Interviewer: The target is small ribosomal subunit protein bS18: MSEEATTSTAPGAPVGNGPARRPFFRRRKVCPFSGAGSPKIDYKDVKLLQRYISERGKIVPSRITAVSQKKQRELAKAIKRARFLALLPYVVK

The starting antibody, numbered sequentially along each chain, is: VH: EVQLVESGGGLVQPGGSLRLSCAASGFTSSIYWSHWVRQAPGKGLEWVASILAPESLIYYADSVKGRFTISADTSKNTAYLQMNSLRAEDTAVYYCARQEMSSQKFYWGQGTLVTVSS VL: DIQMTQSPSSLSASVGDRVTITCRASQSIYNFLAWYQQKPGKAPKLLIYSASTLQSGVPSRFSGSRSGTDFTLTISSLQPEDFATYYCQQSLAGTLTFGQGTKVEIK

Co-folded model of the target and the binder:
């Protein structure tokens, strides 16, 4: 799950010289694979893995998906295995 | 050069069993998908089952789940379809197909006829 | 489950005509799409794999293309031997789904 925070000024971020006057909007901070009840990273779960590859088949960076570094490594391994087994595409174009 | 030959089709009564074989020659990849696809008389192509050899990742169509078992013997370069509890609607020509991983090419056998009738 | 909607179900055309057959996938299948020709009593013959790659030995009048989830088989100049039924097939995720087929009849 990813969210593109608009640059809208929520309260708190100043323009110019002052301290931040509006809150920084951040992507969702919680890794979708951390915690109880989170989905398991499984190379066979193509529908899940597709959410983390682009239309061209590239793995989406964790800065976009909020996936933790540990889980990003696990996710990348699952996607690479799925590609090798013809379950998911390699990068096209 | 790649050849797939199905065998084991025939006439069987409802509730009976048959085992289909798909022997491959000229196919040298150590990892591959094998598929069974059937075609009832006058109908289109219907996927039945798939196995990734040698990983043994297996999928079945809902219409055959619990009754059919796909398997592969990589040492004999052969895939199998064990068909149990056969029904009249299982009557079809059964094709095996083999999917090459690197190119995503498919190779097909000639088909073997399975007839389920009293 | 991935569904493949193939159209038309049948068509009639003259020798030399340009023929177009389409398949739409119910979700992204990337380039995991093959096209087949089948004549009565015969196994399906692979024409196109990976959406647009022409199989060896298949005449160059056959071509395949992809736009998103829409896939097209084109026969640029129909020949008498092209009378057959054509199927699309997806292969994403280790399962197969076939379109319903398109019967091509020569006028």
């Amino acid at each position: 799950m990813s969210e593109e925070a608009t640059t809208s000024t929520a309260p708190g971020a100043p323009v110019g010289n002052g301290p931040a006057r509006r809150p920084f909007f951040r992507r969702r901070k919680v890794c979708p694979f951390s915690g109880a009840g989170s989905p398991k990273i499984d190379y066979k779960d193509v529908k899940l893995l597709q959410r983390y590859i682009s239309e061209r088949g590239k793995i989406v960076p964790s800065r976009i998906t909020a996936v933790s570094q540990k889980k990003q490594r696990e996710l990348a391994k699952a996607i690479k295995r799925a590609r090798f087994l013809a379950l998911l595409p390699y990068v096209v174009k | 050069e790649v050849q797939l030959v199905e065998s084991g089709g025939g006439l069987v009564q409802p509730g009976g069993s048959l085992r289909l074989s798909c022997a491959a020659s000229g196919f040298t990849s150590s990892i591959y998908w094998s598929h069974w696809v059937r075609q009832a008389p006058g109908k289109g192509l219907e996927w039945v089952a798939s196995i990734l050899a040698p990983e043994s990742l297996i999928y079945y169509a809902d219409s055959v789940k619990g009754r059919f078992t796909i398997s592969a013997d990589t040492s004999k370069n052969t895939a199998y379809l064990q068909m149990n509890s056969l029904r009249a609607e299982d009557t079809a020509v059964y094709y095996c197909a083999r999917q090459e991983m690197s190119s995503q090419k498919f190779y097909w056998g000639q088909g073997t006829l399975v007839t389920v009738s009293s | 489950d991935i569904q493949m909607t193939q159209s038309p179900s049948s068509l009639s055309a003259s020798v030399g005509d340009r023929v177009t057959i389409t398949c739409r996938a119910s979700q992204s299948i990337y380039n995991f799409l093959a096209w087949y020709q089948q004549k009565p009593g015969k196994a399906p013959k692979l024409l196109i794999y990976s959406a647009s790659t022409l199989q060896s030995g298949v005449p160059s009048r056959f071509s395949g293309s992809r736009s998103g989830t829409d896939f097209t088989l084109t026969i640029s100049s129909l020949q008498p031997e092209d009378f057959a039924t054509y199927y699309c097939q997806q292969s994403l995720a280790g399962t197969l789904t076939f379109g319903q087929g398109t019967k091509v009849e020569i006028k």

Designer: The structures and binding effects here, however plausible, are predictions rather than measurements.

Interviewer: Would heavy Leu57→Phe with light Tyr30→Val and Phe32→Tyr be a gain or a loss?

Designer: A large predicted loss, with no reliable pose. Originally, light Tyr30 hydrogen-bonds to target Gln50, light Phe32 covers target Ala86 through Pro89, and heavy Leu57 meets target Lys44 and Leu87. No single mutation can be blamed.

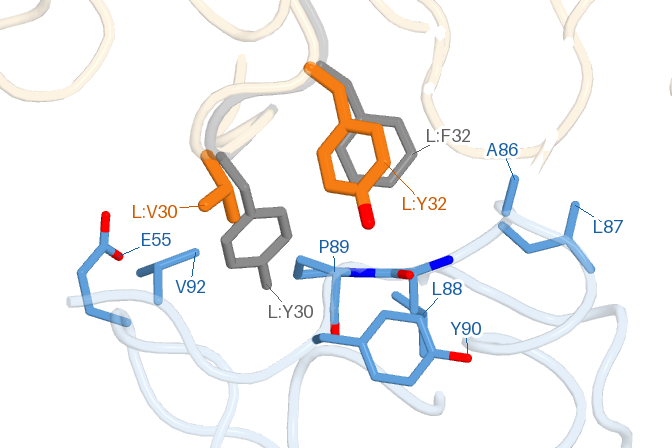
Light Phe32→Tyr and Tyr30→Val on the earlier pose near target Glu55 and Ala86 through Tyr90, with old side chains gray, new ones orange and the target blue. These views use one predicted model apiece and draw its polar contacts as dashes; the text follows the consensus of the predictions, so the two can differ.

Interviewer: Do heavy Trp33→Leu, Leu52→Lys and Glu55→Val with light Ala93→Val raise affinity?

Designer: No, predicted affinity drops sharply, and no dependable pose emerges. Heavy Leu52 rests against target Leu85, a greasy neighbour that may not suit lysine. Valine also cannot make heavy Glu55's hydrogen bond to target Tyr43.

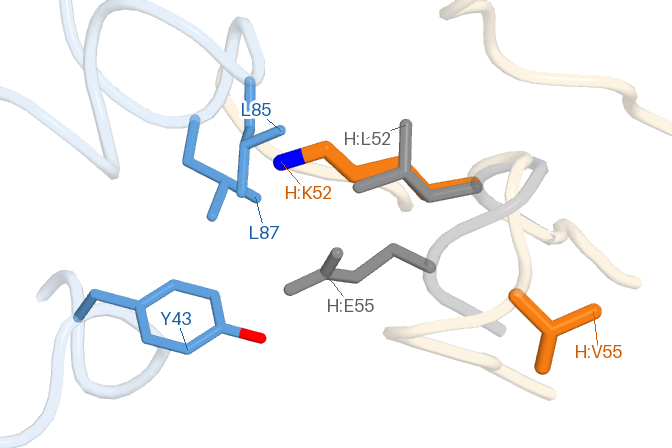
Heavy Leu52→Lys and Glu55→Val on the earlier pose near target Tyr43, Leu85 and Leu87.

Interviewer: Is light Gln27→Val, Ser28→Tyr, Tyr30→Leu and Ser91→Ala worth pursuing?

Designer: No, it is predicted to bind far worse, with its placement unresolved. The first three replace polar groups near target Gln50, perhaps depriving it of hydrogen-bond partners.

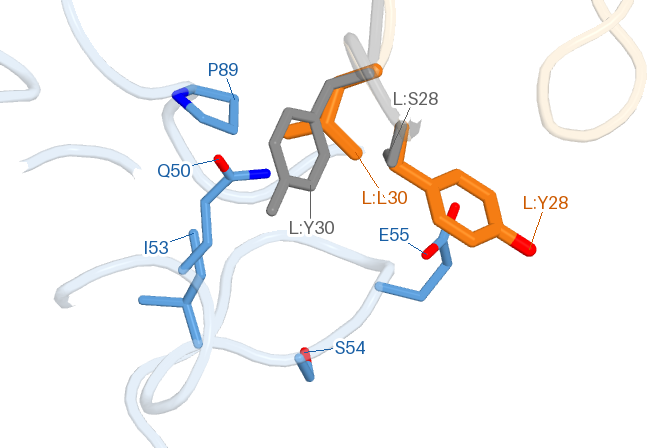
Light Tyr30→Leu and Ser28→Tyr on the earlier pose near target Gln50, Ile53 and Glu55.

Interviewer: Does heavy Met101→Phe hurt binding?

Designer: Yes, it hurts predicted binding. This CDR-H3 methionine lies against target Leu85 and Ala86, whereas phenylalanine meets target Phe84. Light Tyr30 also loses its hydrogen bond. A flexible chain may fit here better than a ring.

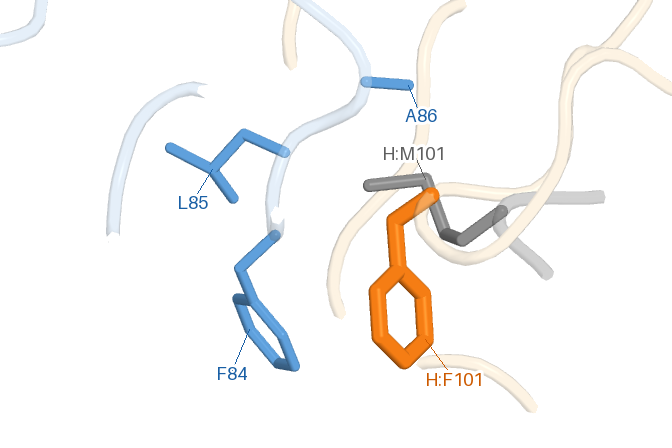
Heavy Met101→Phe beside target Phe84, Leu85 and Ala86.

Interviewer: Is light Asn31→His bad news?

Designer: Yes, predicted binding suffers. Asparagine only grazes target Val92. Histidine reaches target Tyr90, but neighbouring light Tyr30 loses target Gln50 and Ile53, apparently a poor trade.

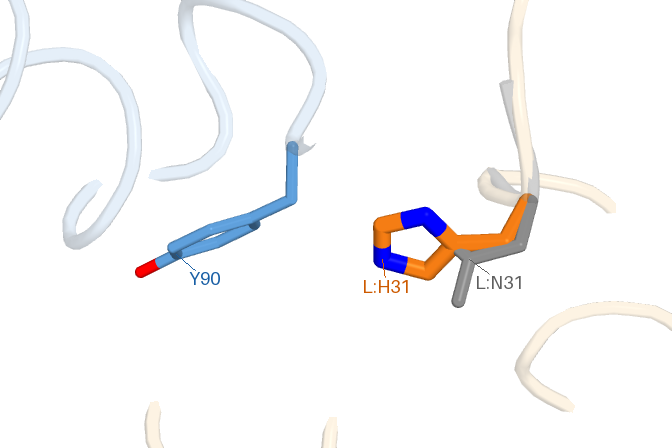
Light Asn31→His beside target Tyr90, with the old binder overlaid on the new pose.

Interviewer: Would heavy Trp33→Tyr and Leu57→Ile with light Ala93→Trp be a gain or a loss?

Designer: A large predicted loss, without a trustworthy pose. Light Ala93 touches target Val46 and makes a backbone-to-backbone hydrogen bond with target Leu87. Tryptophan may crowd that close approach, though the heavy mutations could also contribute.

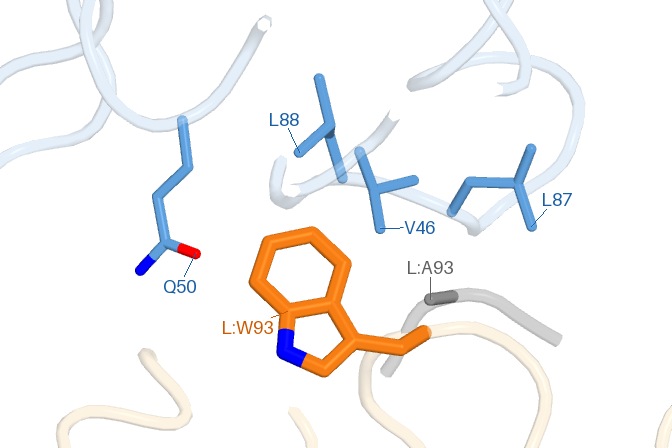
Light Ala93→Trp near target Val46, Gln50 and Leu87.

Interviewer: Do heavy Ile31→Leu and Tyr59→Val with light Leu92→Gln improve affinity?

Designer: No, predicted affinity falls steeply, and the pose is uncertain. Heavy Ile31 sits against target Phe84, while the other two only brush target Leu87 and nearby residues. These contacts don't explain so large a drop.

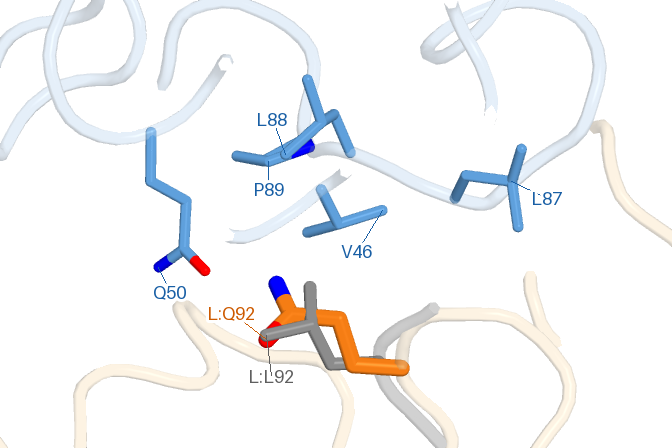
Light Leu92→Gln on the earlier pose near target Gln50, Leu87 and Leu88.

Interviewer: Is heavy Glu55→Trp with light Tyr30→Ser and Ala93→Leu worth pursuing?

Designer: No, it is predicted to bind worse. Tryptophan replaces the hydrogen bond to target Tyr43 with packing. Serine bonds to target Tyr90's backbone instead of Gln50, and leucine's backbone pairs with target Ala86 instead of Leu87. The grip seems to slip along the target.

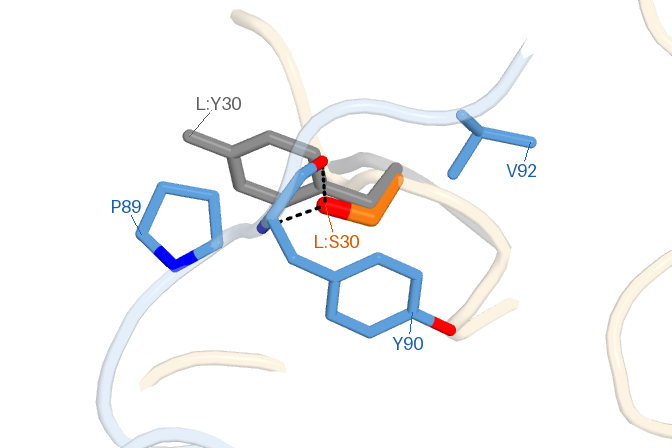
Light Tyr30→Ser near target Pro89 and Tyr90, with the old binder overlaid on the new pose.

Interviewer: Does heavy Leu57→Phe with light Phe32→Tyr, Ser91→Asn and Gly94→Leu hurt binding?

Designer: Yes, the prediction is far worse, with no settled pose. Each mutation adds bulk around target Ala86 and Leu87, so crowding is plausible. The starting design remains the running best.

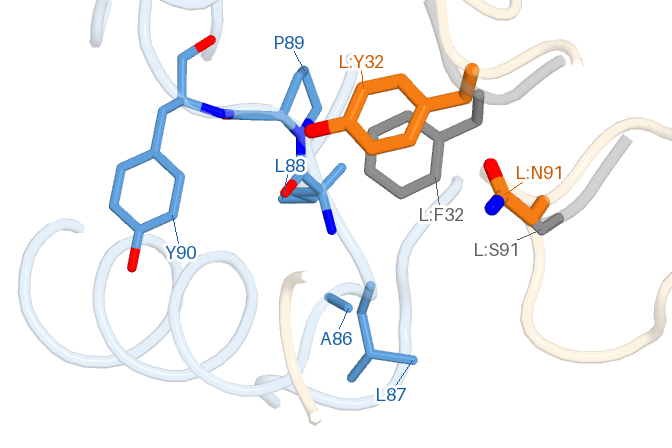
Light Phe32→Tyr and Ser91→Asn on the earlier pose near target Ala86 through Tyr90.

Interviewer: Is light Phe32→Met bad news?

Designer: No, good news: predicted binding rises, making this the running best. Methionine keeps target Leu88 and Pro89 while releasing Ala86 and Leu87, and light Asn31 settles against target Val92. A flexible hydrophobic chain probably follows this loop more comfortably than a ring.

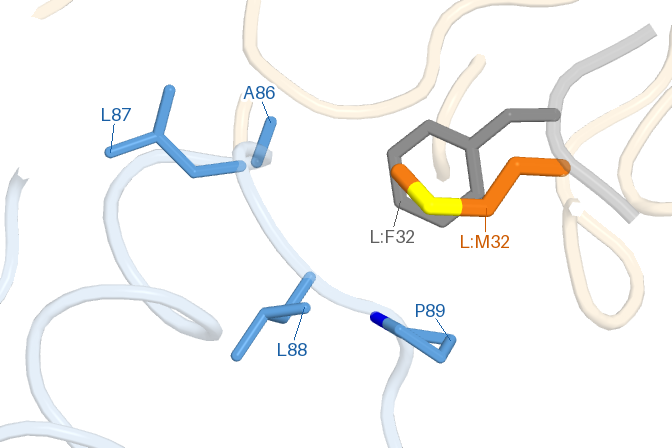
Light Phe32→Met beside target Ala86 through Pro89.

Interviewer: Would adding heavy Trp33→Leu and Leu52→Ile with light Ala93→Gly be a gain or a loss?

Designer: A predicted gain, and all three carry forward. Heavy position 33 gives up its hydrogen bond to target Leu85's backbone, so that bond looks dispensable. Isoleucine spans target Leu85 and Leu87, where leucine met only Leu85. Glycine releases target Val46 but keeps the backbone bond to Leu87. Less bulk may ease the fit, though the credit is shared.

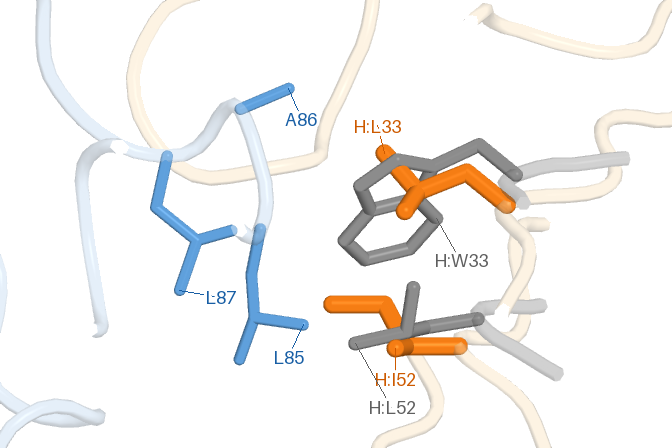
Heavy Trp33→Leu and Leu52→Ile beside target Leu85, Ala86 and Leu87.

Interviewer: Do heavy Ile31→Arg, Pro54→Ser and Ile58→Thr with light Tyr30→Ile raise affinity?

Designer: Yes, predicted affinity improves, and all four join the running best. Arginine, long and polar-tipped, keeps the packing on target Phe84 and adds a hydrogen bond to its backbone. Light Ile30 meets target Ile53, Gly57 and Pro89, while light Gln27 and Ser28's backbone take over bonding to target Gln50. Heavy positions 54 and 58 make no lasting contact before or after. No mutation's share is isolated.

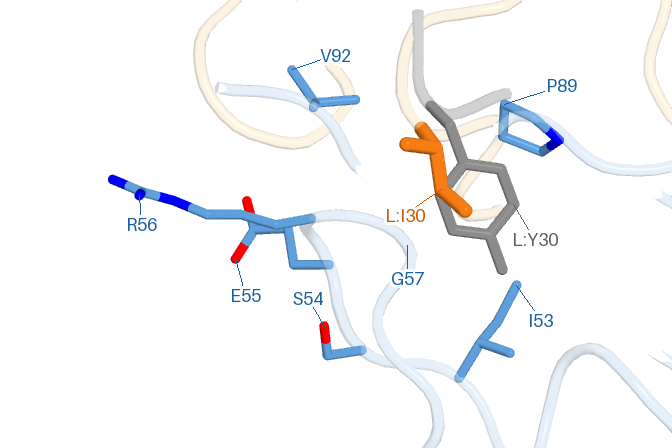
Light Tyr30→Ile beside target Ile53, Gly57 and Pro89.

Interviewer: Is heavy Arg31→His with light Ser28→Asn, Met32→Ala and Gly93→Thr worth pursuing?

Designer: No, it is predicted to bind far worse. Histidine loses the bond to target Phe84, alanine no longer reaches target Leu88 and Pro89, and both bonds to target Gln50 disappear. Threonine picks up target Val46, apparently too little compensation.

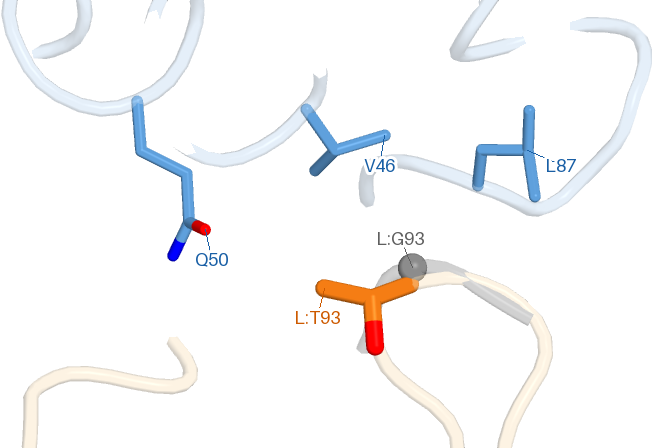
Light Gly93→Thr near target Val46, Gln50 and Leu87.

Interviewer: Does light Gly94→Glu hurt binding?

Designer: Yes, predicted binding falls sharply. Glycine just brushes target Leu87, glutamate finds no stable partner, and light Gln27 loses target Gln50. CDR-L3 may need glycine's backbone freedom here, though the contacts alone don't explain the size of the loss.

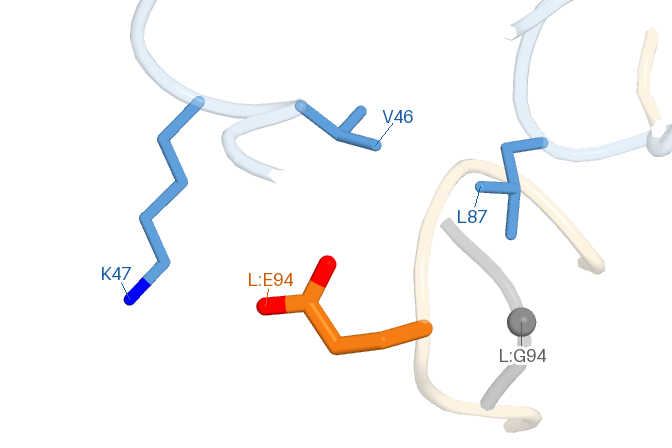
Light Gly94→Glu near target Val46, Lys47 and Leu87.

Interviewer: Are heavy Ile52→Phe and Leu57→Tyr with light Ser91→Thr and Leu92→Tyr bad news?

Designer: Yes, predicted binding suffers badly. The heavy rings keep target Leu87 and Lys44, while light Tyr92 trades target Val46 for Gln50, Leu88 and Pro89. Heavy Arg31 loses its hydrogen bond and approaches target Arg81, another positive charge, and light Gln27 loses its bond too. The added bulk may displace the antibody.

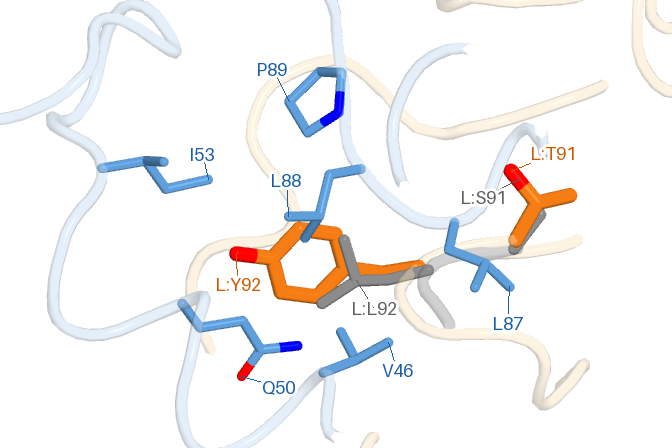
Light Leu92→Tyr and Ser91→Thr near target Val46, Gln50 and Leu87 through Pro89.

Interviewer: Would heavy Arg31→Phe and Leu57→Trp with light Asn31→Val and Met32→Phe be a gain or a loss?

Designer: A large predicted loss, with no convincing pose. Phenylalanine lacks arginine's hydrogen-bonding tip for target Phe84, and light position 32 regains the ring whose replacement helped earlier. Either could contribute, as could the other two mutations.

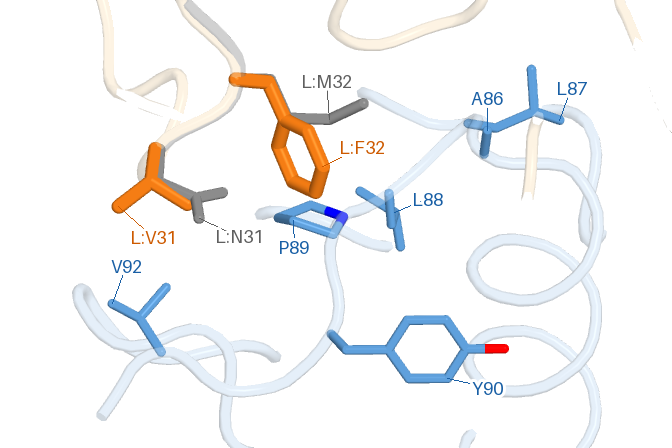
Light Met32→Phe and Asn31→Val on the earlier pose near target Leu88, Pro89 and Val92.

Interviewer: Do heavy Leu33→Ser and Leu57→Val with light Gly93→Ala improve affinity?

Designer: No, predicted affinity drops a long way. Serine loses leucine's faint touch on target Leu85 and Ala86, valine keeps target Lys44, and alanine regains target Val46. Despite a new backbone bond from heavy Ser102 to target Phe84, heavy Arg31 and light Gln27 lose their hydrogen bonds, and heavy Met101 leaves target Ala86. Shrinking side chains may also unsettle the fit.

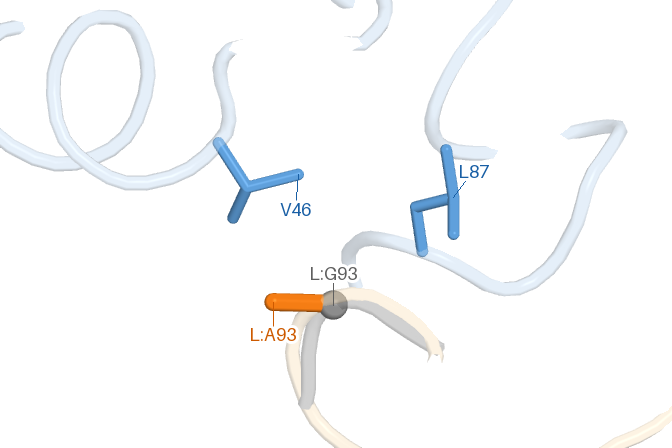
Light Gly93→Ala beside target Val46 and Leu87.

Interviewer: Which design comes out best overall?

Designer: The one from round twelve, which also carries the mutations of rounds ten and eleven. It is predicted to bind far better than the start, with a confidently modelled interface: VH: EVQLVESGGGLVQPGGSLRLSCAASGFTSSRYLSHWVRQAPGKGLEWVASIIASESLTYYADSVKGRFTISADTSKNTAYLQMNSLRAEDTAVYYCARQEMSSQKFYWGQGTLVTVSS VL: DIQMTQSPSSLSASVGDRVTITCRASQSIINMLAWYQQKPGKAPKLLIYSASTLQSGVPSRFSGSRSGTDFTLTISSLQPEDFATYYCQQSLGGTLTFGQGTKVEIK

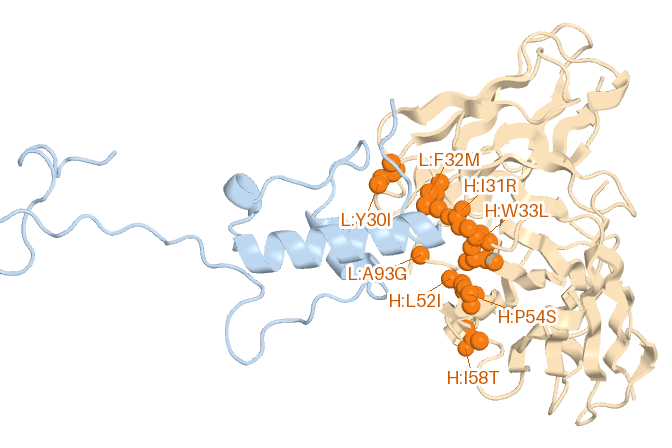
The final complex, with the target pale blue, the binder pale orange and side chains differing from the start as orange spheres.

Interviewer: What does this target want from a binder?

Designer: The predictions favor hydrophobic, non-aromatic side chains along target Leu85 through Pro89: methionine at light 32 and heavy 101, and isoleucine at light 30 and heavy 52. Leucines at heavy 57 and light 92 cover target Lys44 and Val46. Glycine suits light 93, whose backbone bonds to target Leu87, and light 94.

Around that core, they favor polar anchors: heavy Arg31 to target Phe84's backbone, heavy Glu55 to target Tyr43 and Arg81, light Gln27 and Ser28 to target Gln50, and light Arg66 to target Glu55's backbone.

They disfavor rings at light 32 and heavy 101, glutamate at light 94, and combinations that add bulk near target Leu87 or leave Gln50 unpaired. Only the first three are isolated by single mutations, so the rest is more tentative.